The target is the hydrogenase maturation factor HypA from Thermoanaerobaculaceae.

Target sequence: MHETSIALEILKTSETVLAQHGGSRILRVKVAVGELSAVEPELLRYAWEAVTVGGPAEGSRLEVDFLPARQFCPTCGPVARAPGAWVPLCLSCGAPLLVEGGNELDLVQVEFEVDGEKP

Starting binder sequence: QDLADQRRRFIEAALEQYIDIFENILRRYKREEEFVQEEFERMVYTMLRNGRISPDEYRRRIRIHDDLMDKFEERFEANLEALRALLARVRAAQ

Here is the predicted structure of the unmutated complex.
């Protein structure tokens, strides 16, 4: 799925939440993006700025929680790893490490303003 | 000997799993690359036409977006190259 299409889906959902709660303006949207999602957080932020022009989310901030994929050994359990570091074998027992997660693409939170109060 | 062969097969399987992951990511991204860029350009062009950004800002955003797409591909391509080289070395050691 494309960053622009993803941003449009996030916006659609956020506007639905806004409408359901009687909100006037979206201030901030938080999403979770997995390391293996094929979605680049910086590209998604750029797309967000573009797709929100002219609507209730214009000027809002898109916050992206980047979620690393996890590795675990079938025998030894979860293995700590830094994002971008790919060690294919368990250092303790030599078994191949399995990959879990990293495909997240979730709308976590919508922060909005109600009734359109002006400063 | 039997243990060495078994260990080698485990290493090959693990490397193949990681290679599959990165190949699938790159394949999806490359398949859609032109569409993603065109869609972004269209939206930013709308901002230009509506007077929300200058022509210089329009060109800058297009360039940055294109650069970010290239960097994304380069990152996964580098990982894939390293994994393929390691797999080849593991196979040649037999």
């Amino acid at each position: 799925m494309h960053e622009t299409s993803i941003a449009l889906e996030i916006l659609k959902t956020s506007e639905t939440v806004l409408a359901q709660h009687g909100g006037s303006r979206i201030l901030r949207v938080k999403v979770a993006v997995g390391e293996l999602s094929a979605v680049e957080p910086e590209l998604l932020r750029y797309a967000w700025e573009a797709v929100t022009v002219g609507g209730p989310a214009e000027g809002s901030r898109l916050e992206v929680d980047f979620l690393p994929a996890r590795q675990f050994c079938p025998t030894c359990g979860p293995v700590a790893r830094a994002p971008g570091a790919w060690v294919p074998l368990c250092l303790s027992c030599g078994a191949p490490l399995l990959v879990e997660g990293g495909n997240e693409l979730d709308l976590v939170q919508v922060e909005f303003e109600v009734d359109g109060e002006k400063p | 000997q039997d243990l060495a062969d078994q260990r080698r097969r485990f290493i090959e399987a693990a490397l193949e799993q990681y290679i599959d992951i990165f190949e699938n990511i790159l394949r999806r991204y490359k398949r859609e690359e032109e569409f993603v860029q065109e869609e972004f350009e269209r939206m930013v062009y709308t901002m230009l036409r509506n007077g929300r950004i200058s022509p210089d800002e329009y060109r800058r955003r297009i360039r940055i977006h294109d650069d970010l797409m290239d960097k994304f591909e380069e990152r996964f391509e580098a990982n894939l190259e390293a994994l393929r080289a390691l797999l080849a070395r593991v196979r040649a050691a037999q």

All structures and binding outcomes below are computed by a model rather than measured.

The first variant carries Q17S, and predicted binding is unchanged. Neither Gln17, in the binder's first helix, nor the smaller serine makes a steady contact with the target, so there is apparently little to gain or lose. The starting sequence remains the template, the best design so far, on which the next mutation is made.

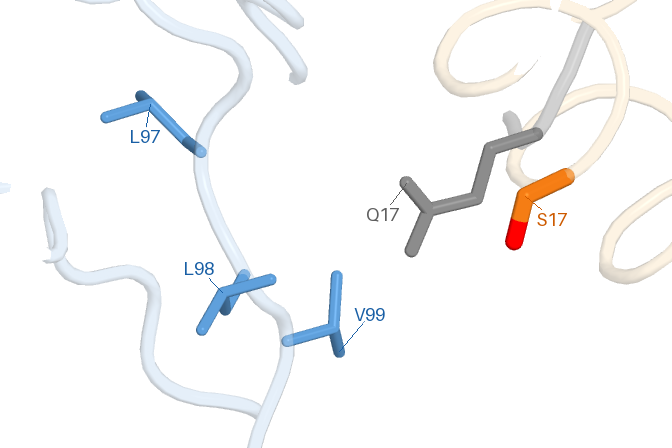
Q17S near target Leu97, Leu98 and Val99, with the old side chain in gray, the new one in orange and target residues in blue. In every panel, a dashed line is a polar contact in that particular model; the discussion ignores those that don't recur across predictions.

A14E, also in the first helix, is expected to reduce affinity. Ala14 rests against Pro96 in a target loop, and glutamate keeps that contact. Some packing appears nearby, at target Leu89 and Leu97, while binder Glu32 loses touch with target His2. A charged group probably sits poorly on this nonpolar patch, where it would shed water without finding a partner. Alanine stays.

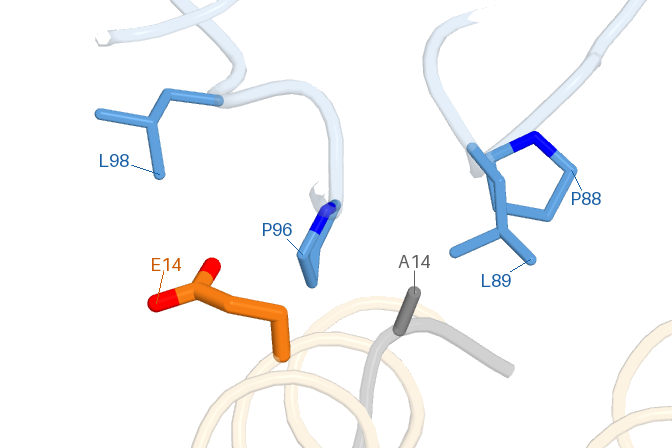
A14E with target Pro88, Leu89, Pro96 and Leu98.

F40M is predicted to be harmless. Phe40, further along the first helix, packs against target Tyr46. Methionine does the same and also reaches the target's Ala47, while binder Arg61 picks up contact with Tyr46. A flexible hydrophobic chain seems able to stand in for the ring, but it offers no advantage and is not adopted.

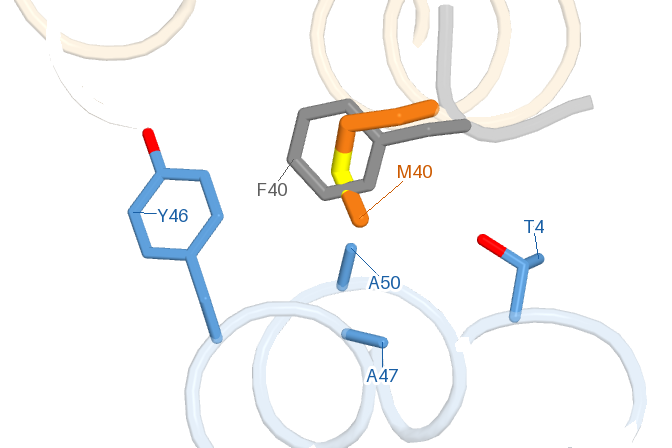
F40M with target Thr4, Tyr46, Ala47 and Ala50.

With F22I, predicted binding is reduced. Phe22, in the first helix, lies against target Trp86. The model cannot place the mutant binder with confidence, so its contacts cannot be read. One possibility is that isoleucine, which branches right beside the backbone, has the wrong shape to meet the tryptophan from this helix. The template keeps Phe22.

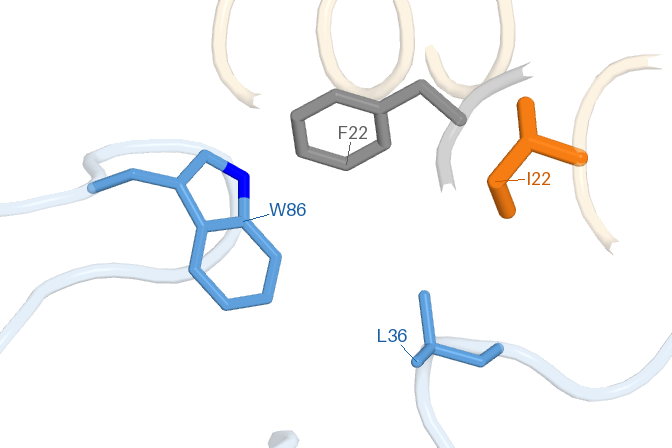
F22I with target Leu36 and Trp86.

H65M, in the binder's second helix, is expected to enhance affinity greatly. Histidine and methionine both touch target Leu43, but methionine offers a pliable, nonpolar surface that likely suits a leucine better than a polar ring does. The surrounding interface shifts too: binder Phe40 gains target Leu43, binder Met43 gains target Ala47, and binder Arg60 forms a hydrogen bond to target Tyr46. Among the losses is the salt bridge from binder Arg75 to target Glu40. This variant becomes the template.

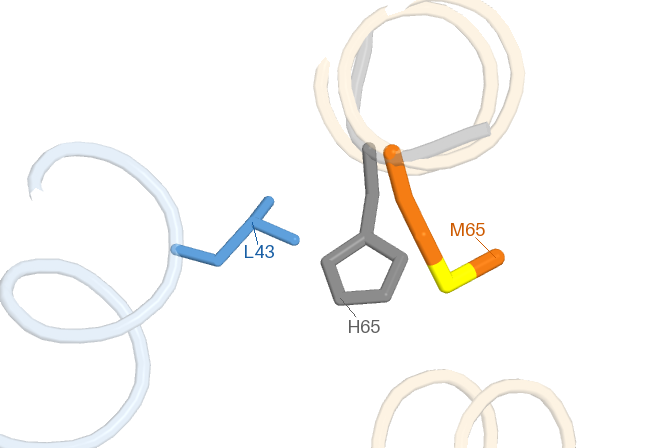
H65M beside target Leu43, with the old binder laid onto the new pose.

M47L is predicted to be very harmful. Met47, late in the first helix, lies across target Glu49 and Ala50, whereas leucine touches only Ala50. The new hydrogen bond from binder Arg60 disappears, as does packing between binder Ile64 and target Glu42. Both side chains are hydrophobic, so the likely difference is the reach and flexibility of unbranched methionine, which is retained.

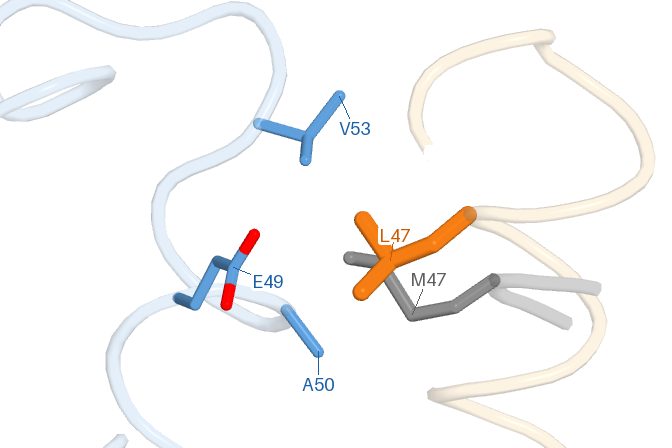
M47L with target Glu49, Ala50 and Val53.

F35N leaves predicted binding about where it was. Phe35, in the first helix, packs against target His2, and asparagine makes no lasting contact. Binder Glu39 also loses its packing against target Thr4. Not every visible contact matters equally, and the one made by this ring appears dispensable. The template is unchanged.

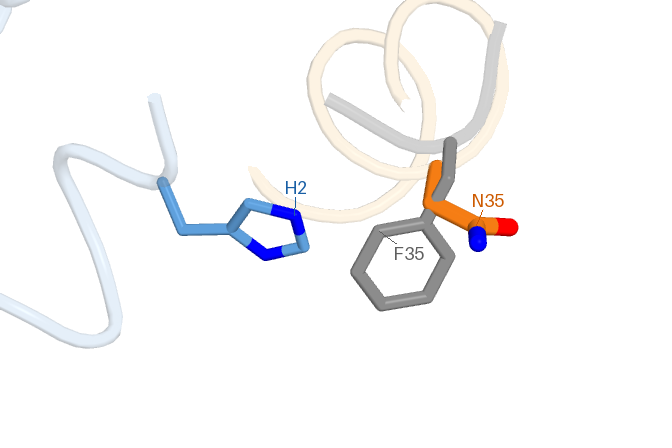
F35N beside target His2.

For E32M, a turn earlier on that helix, the model predicts a large loss of affinity. In the template, Glu32 only grazes target Met1 and His2, while methionine packs against His2 outright. The contacts therefore do not explain the result. The negative charge may be useful near the histidine and the target's amino terminus, but that is conjecture. Glu32 stays.

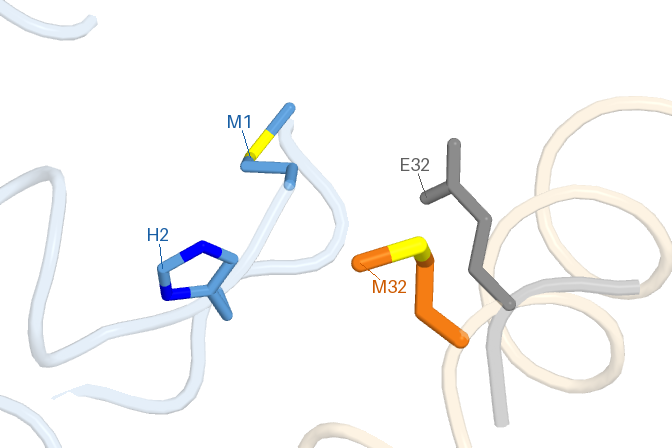
E32M with target Met1 and His2.

F10A is predicted to be harmless. Phe10, near the start of the first helix, covers target Pro96, which alanine hardly reaches. Elsewhere, binder Met47 gains contact with target Val53. Removing a whole ring at no evident cost suggests that this edge of the interface contributes little. With no gain either, the mutation is set aside.

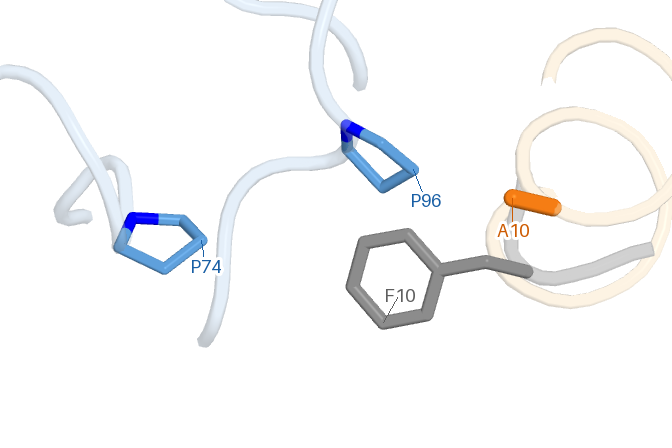
F10A with target Pro74 and Pro96.

Predicted binding is also unchanged by F22L. Leucine preserves the packing that Phe22 makes against target Trp86, so an aromatic ring does not seem to be required. The contrast with isoleucine, tried before H65M was adopted, points to shape: leucine and phenylalanine both branch one carbon further from the backbone. Phe22 remains in the template.

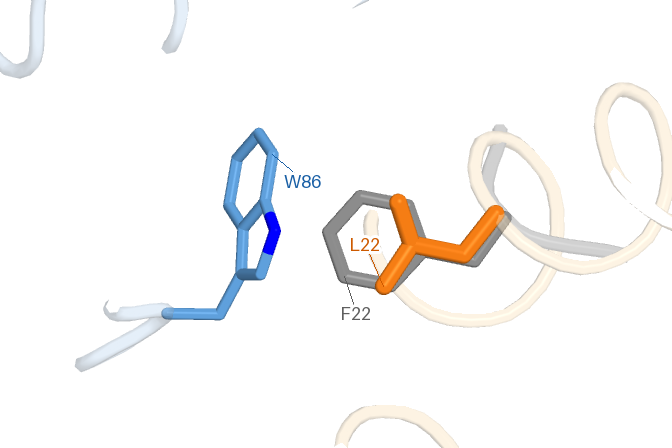
F22L beside target Trp86.

R75Y, in the second helix, has no appreciable effect on predicted affinity. Arg75 just brushes target Gly84. Tyrosine packs against both Gly84 and Trp86, and forms hydrogen bonds with the glycine's backbone and with the tryptophan. Binder Val36 and Met69 also gain target Met1. The richer contacts would suggest an improvement, and they leave its absence unexplained. The mutation is not carried forward.

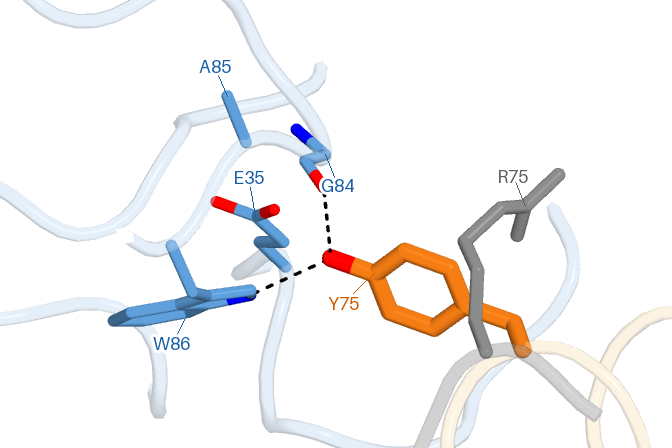
R75Y with target Glu35, Gly84, Ala85 and Trp86.

Y29V is expected to reduce affinity. Tyr29, midway along the first helix, makes only glancing contact with target Ala38, and the same is true of valine. The one contact lost is a distant one, between binder Ile64 and target Glu42. The direct contacts reveal little, though valine's smaller size and weaker preference for helices could unsettle this part of the binder. Tyrosine is kept.

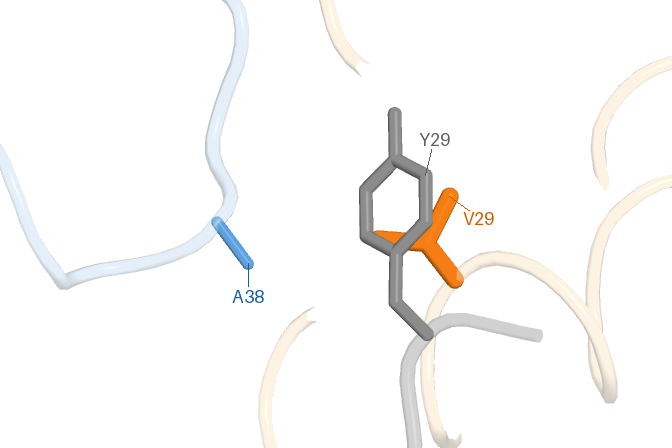
Y29V beside target Ala38.

E39F sharply reduces predicted binding. Glu39, in the first helix, packs against target Thr4 and makes a hydrogen bond to target Ser5. Phenylalanine keeps the packing but cannot supply the bond. The contacts that binder Phe40, Met43 and Arg60 gained with H65M vanish as well. This suggests that a bulky ring both removes a polar anchor and disturbs its neighbours. The template retains Glu39.

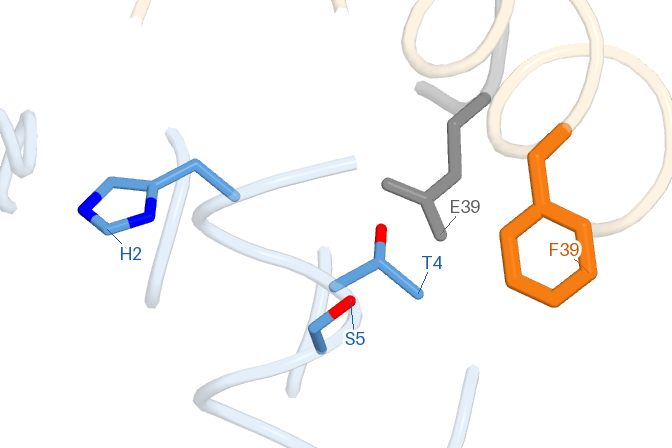
E39F with target His2, Thr4 and Ser5.

With M43A, predicted binding is improved. Binder Met43, one turn further on, presses against target Thr4, Ala47 and Ala50, while alanine only skims Thr4 and Ala50. Yet other residues gain: binder Tyr29 and Val36 now reach target Met1, and binder Glu39 packs against target Ser5. Methionine may have been too large for this spot, so that trimming it lets the first helix settle against the target. The variant, with H65M and M43A, is the new template.

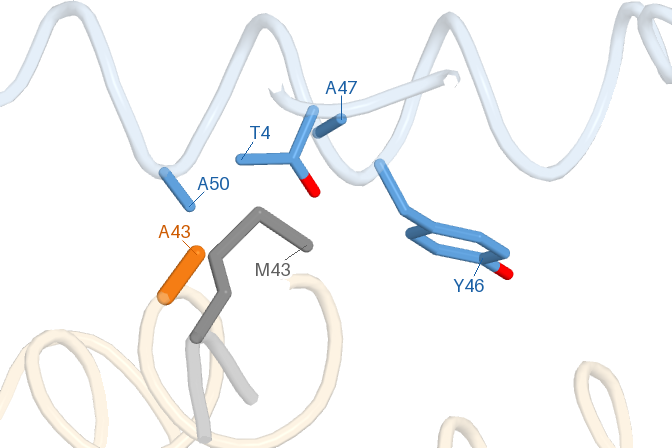
M43A with target Thr4, Tyr46, Ala47 and Ala50.

F72N, in the second helix, is predicted to be helpful. Phe72 packs against target Met1 and Ala38. Asparagine instead forms a hydrogen bond to the backbone of Ala38 and lies against target Glu40. Binder Ile21, Met69 and Phe76 gain packing with target Leu36, Leu43 and Ala38, respectively, although Met69 leaves target Met1 and the Arg60 hydrogen bond is lost. A compact amide plausibly suits the exposed backbone of this loop and leaves room for its neighbours. F72N joins the template.

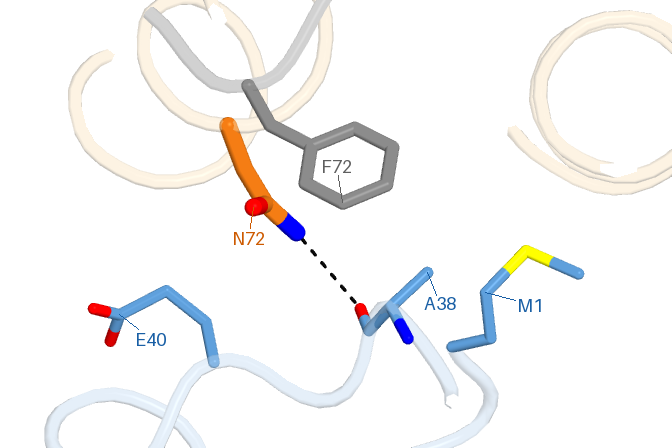
F72N with target Met1, Ala38 and Glu40.

M69Y, a turn earlier in the second helix, is expected to lower affinity. Tyrosine keeps the packing of Met69 against target Leu43 and adds a hydrogen bond to target Glu3. However, binder Asn72 trades its bond to the Ala38 backbone for one to target Glu40, and binder Phe76 loses Ala38. The rigid ring may gain its own bond at the expense of the fit next door. Met69 stays.

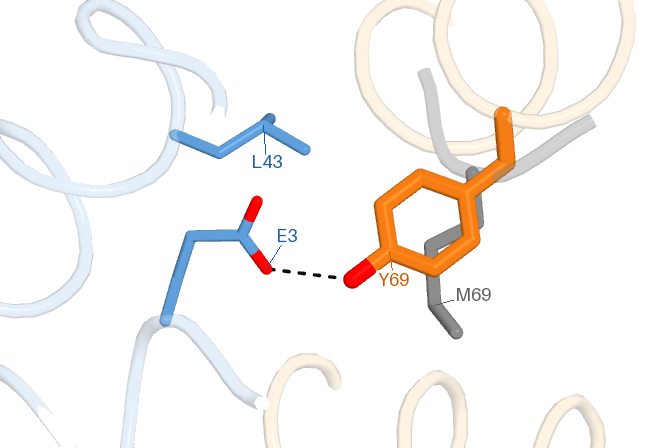
M69Y with target Glu3 and Leu43.

M47L, now made on the template with three mutations, is predicted to be harmful, though less so than before. Here binder Met47 spans target Glu49, Ala50 and Val53, and leucine falls short of Val53. Binder Arg52 also loses that valine, binder Met69 loses target Leu43, and Asn72 again switches partners. The return of the Arg60 hydrogen bond does not compensate. In both backgrounds leucine covers less of the target, which supports the idea that reach matters. Methionine is kept.

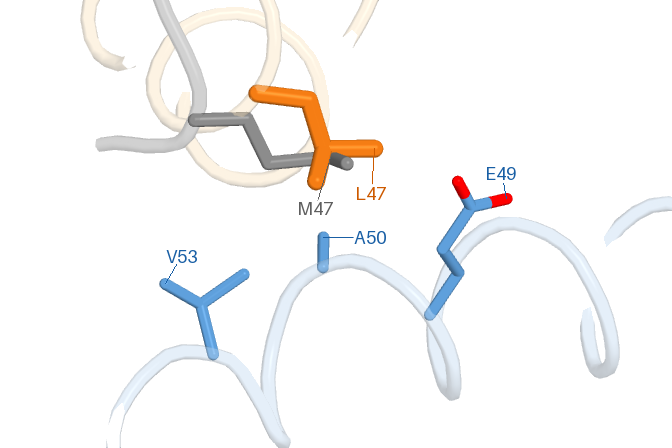
M47L in the updated template, with target Glu49, Ala50 and Val53.

I64L makes no real difference to predicted binding. Ile64, in the second helix, packs against target Tyr46, and leucine does likewise, so this site seems to accept either shape. Binder Arg60 regains its hydrogen bond to Tyr46 without benefit, another sign that this bond is a poor guide to the outcome. The template stays as it is.

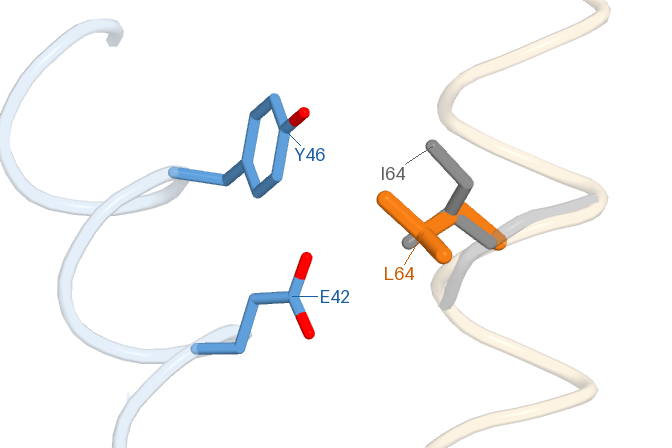
I64L with target Glu42 and Tyr46.

A43M, which restores the original residue, is expected to reduce affinity greatly. Ala43 lightly touches target Thr4, Ala50 and Val51, whereas methionine packs against Thr4, Ala47 and Ala50. Its neighbours pay for this: binder Tyr29 loses target Met1, Glu39 loses its hydrogen bond to target Ser5, and Phe40 loses target Ala47. The reversal agrees with M43A and strengthens the inference that a long side chain here crowds the interface. Alanine is retained.

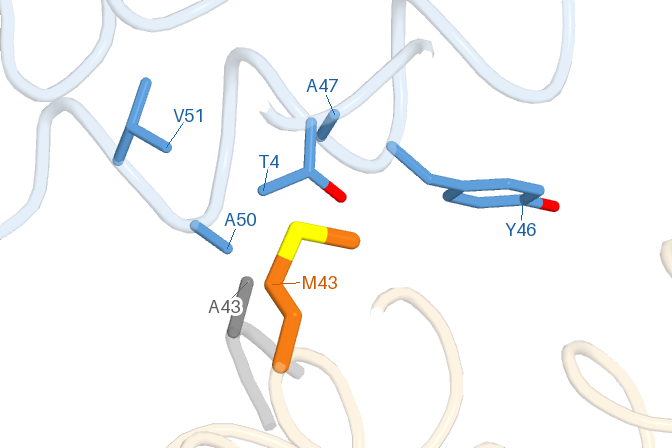
A43M with target Thr4, Tyr46, Ala47, Ala50 and Val51.

The best design overall combines H65M, M43A and F72N. It is predicted to bind far better than the starting design, and its interface is modelled with confidence.

Final binder sequence: QDLADQRRRFIEAALEQYIDIFENILRRYKREEEFVQEEFERAVYTMLRNGRISPDEYRRRIRIMDDLMDKNEERFEANLEALRALLARVRAAQ

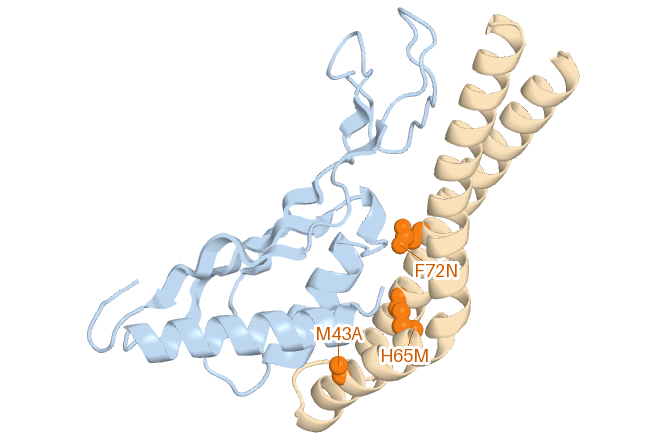
The final complex, with the target in pale blue, the binder in pale orange and the side chains that differ from the start as orange spheres.

Against HypA, the predictions favor a close, largely nonpolar fit to the target helix that runs from Glu42 to Val51. On the binder, this means methionine at position 65 against target Leu43, a long, flexible methionine at 47 reaching toward target Val53, and a small alanine at 43. Binder positions 40 and 64, facing target Tyr46, tolerate the hydrophobic alternatives tried. Around this core, the predictions favor polar partners: binder Glu39 for target Ser5, Asn72 for the backbone of target Ala38, and Glu32 near target His2. Binder Tyr29 is also preferred over valine, for less clear reasons.

Toward the other end of the interface, the predictions favor phenylalanine or leucine at binder position 22 against target Trp86, and alanine over glutamate at 14 against target Pro96. Binder Tyr18 forms hydrogen bonds to target Gln71 and the Leu97 backbone, and binder Arg52 and Arg61 pair with target Glu58 and Glu49, but their importance is untested. Binder positions 10, 17, 35 and 75 appear forgiving.

The changes that the predictions disfavor are extra bulk at binder positions 43 and 69, leucine at 47, isoleucine at 22, a negative charge at 14, and hydrophobic replacements for the glutamates at 32 and 39. In these models, how well a side chain lets its neighbours fit often seems to matter more than how much of the target it touches itself.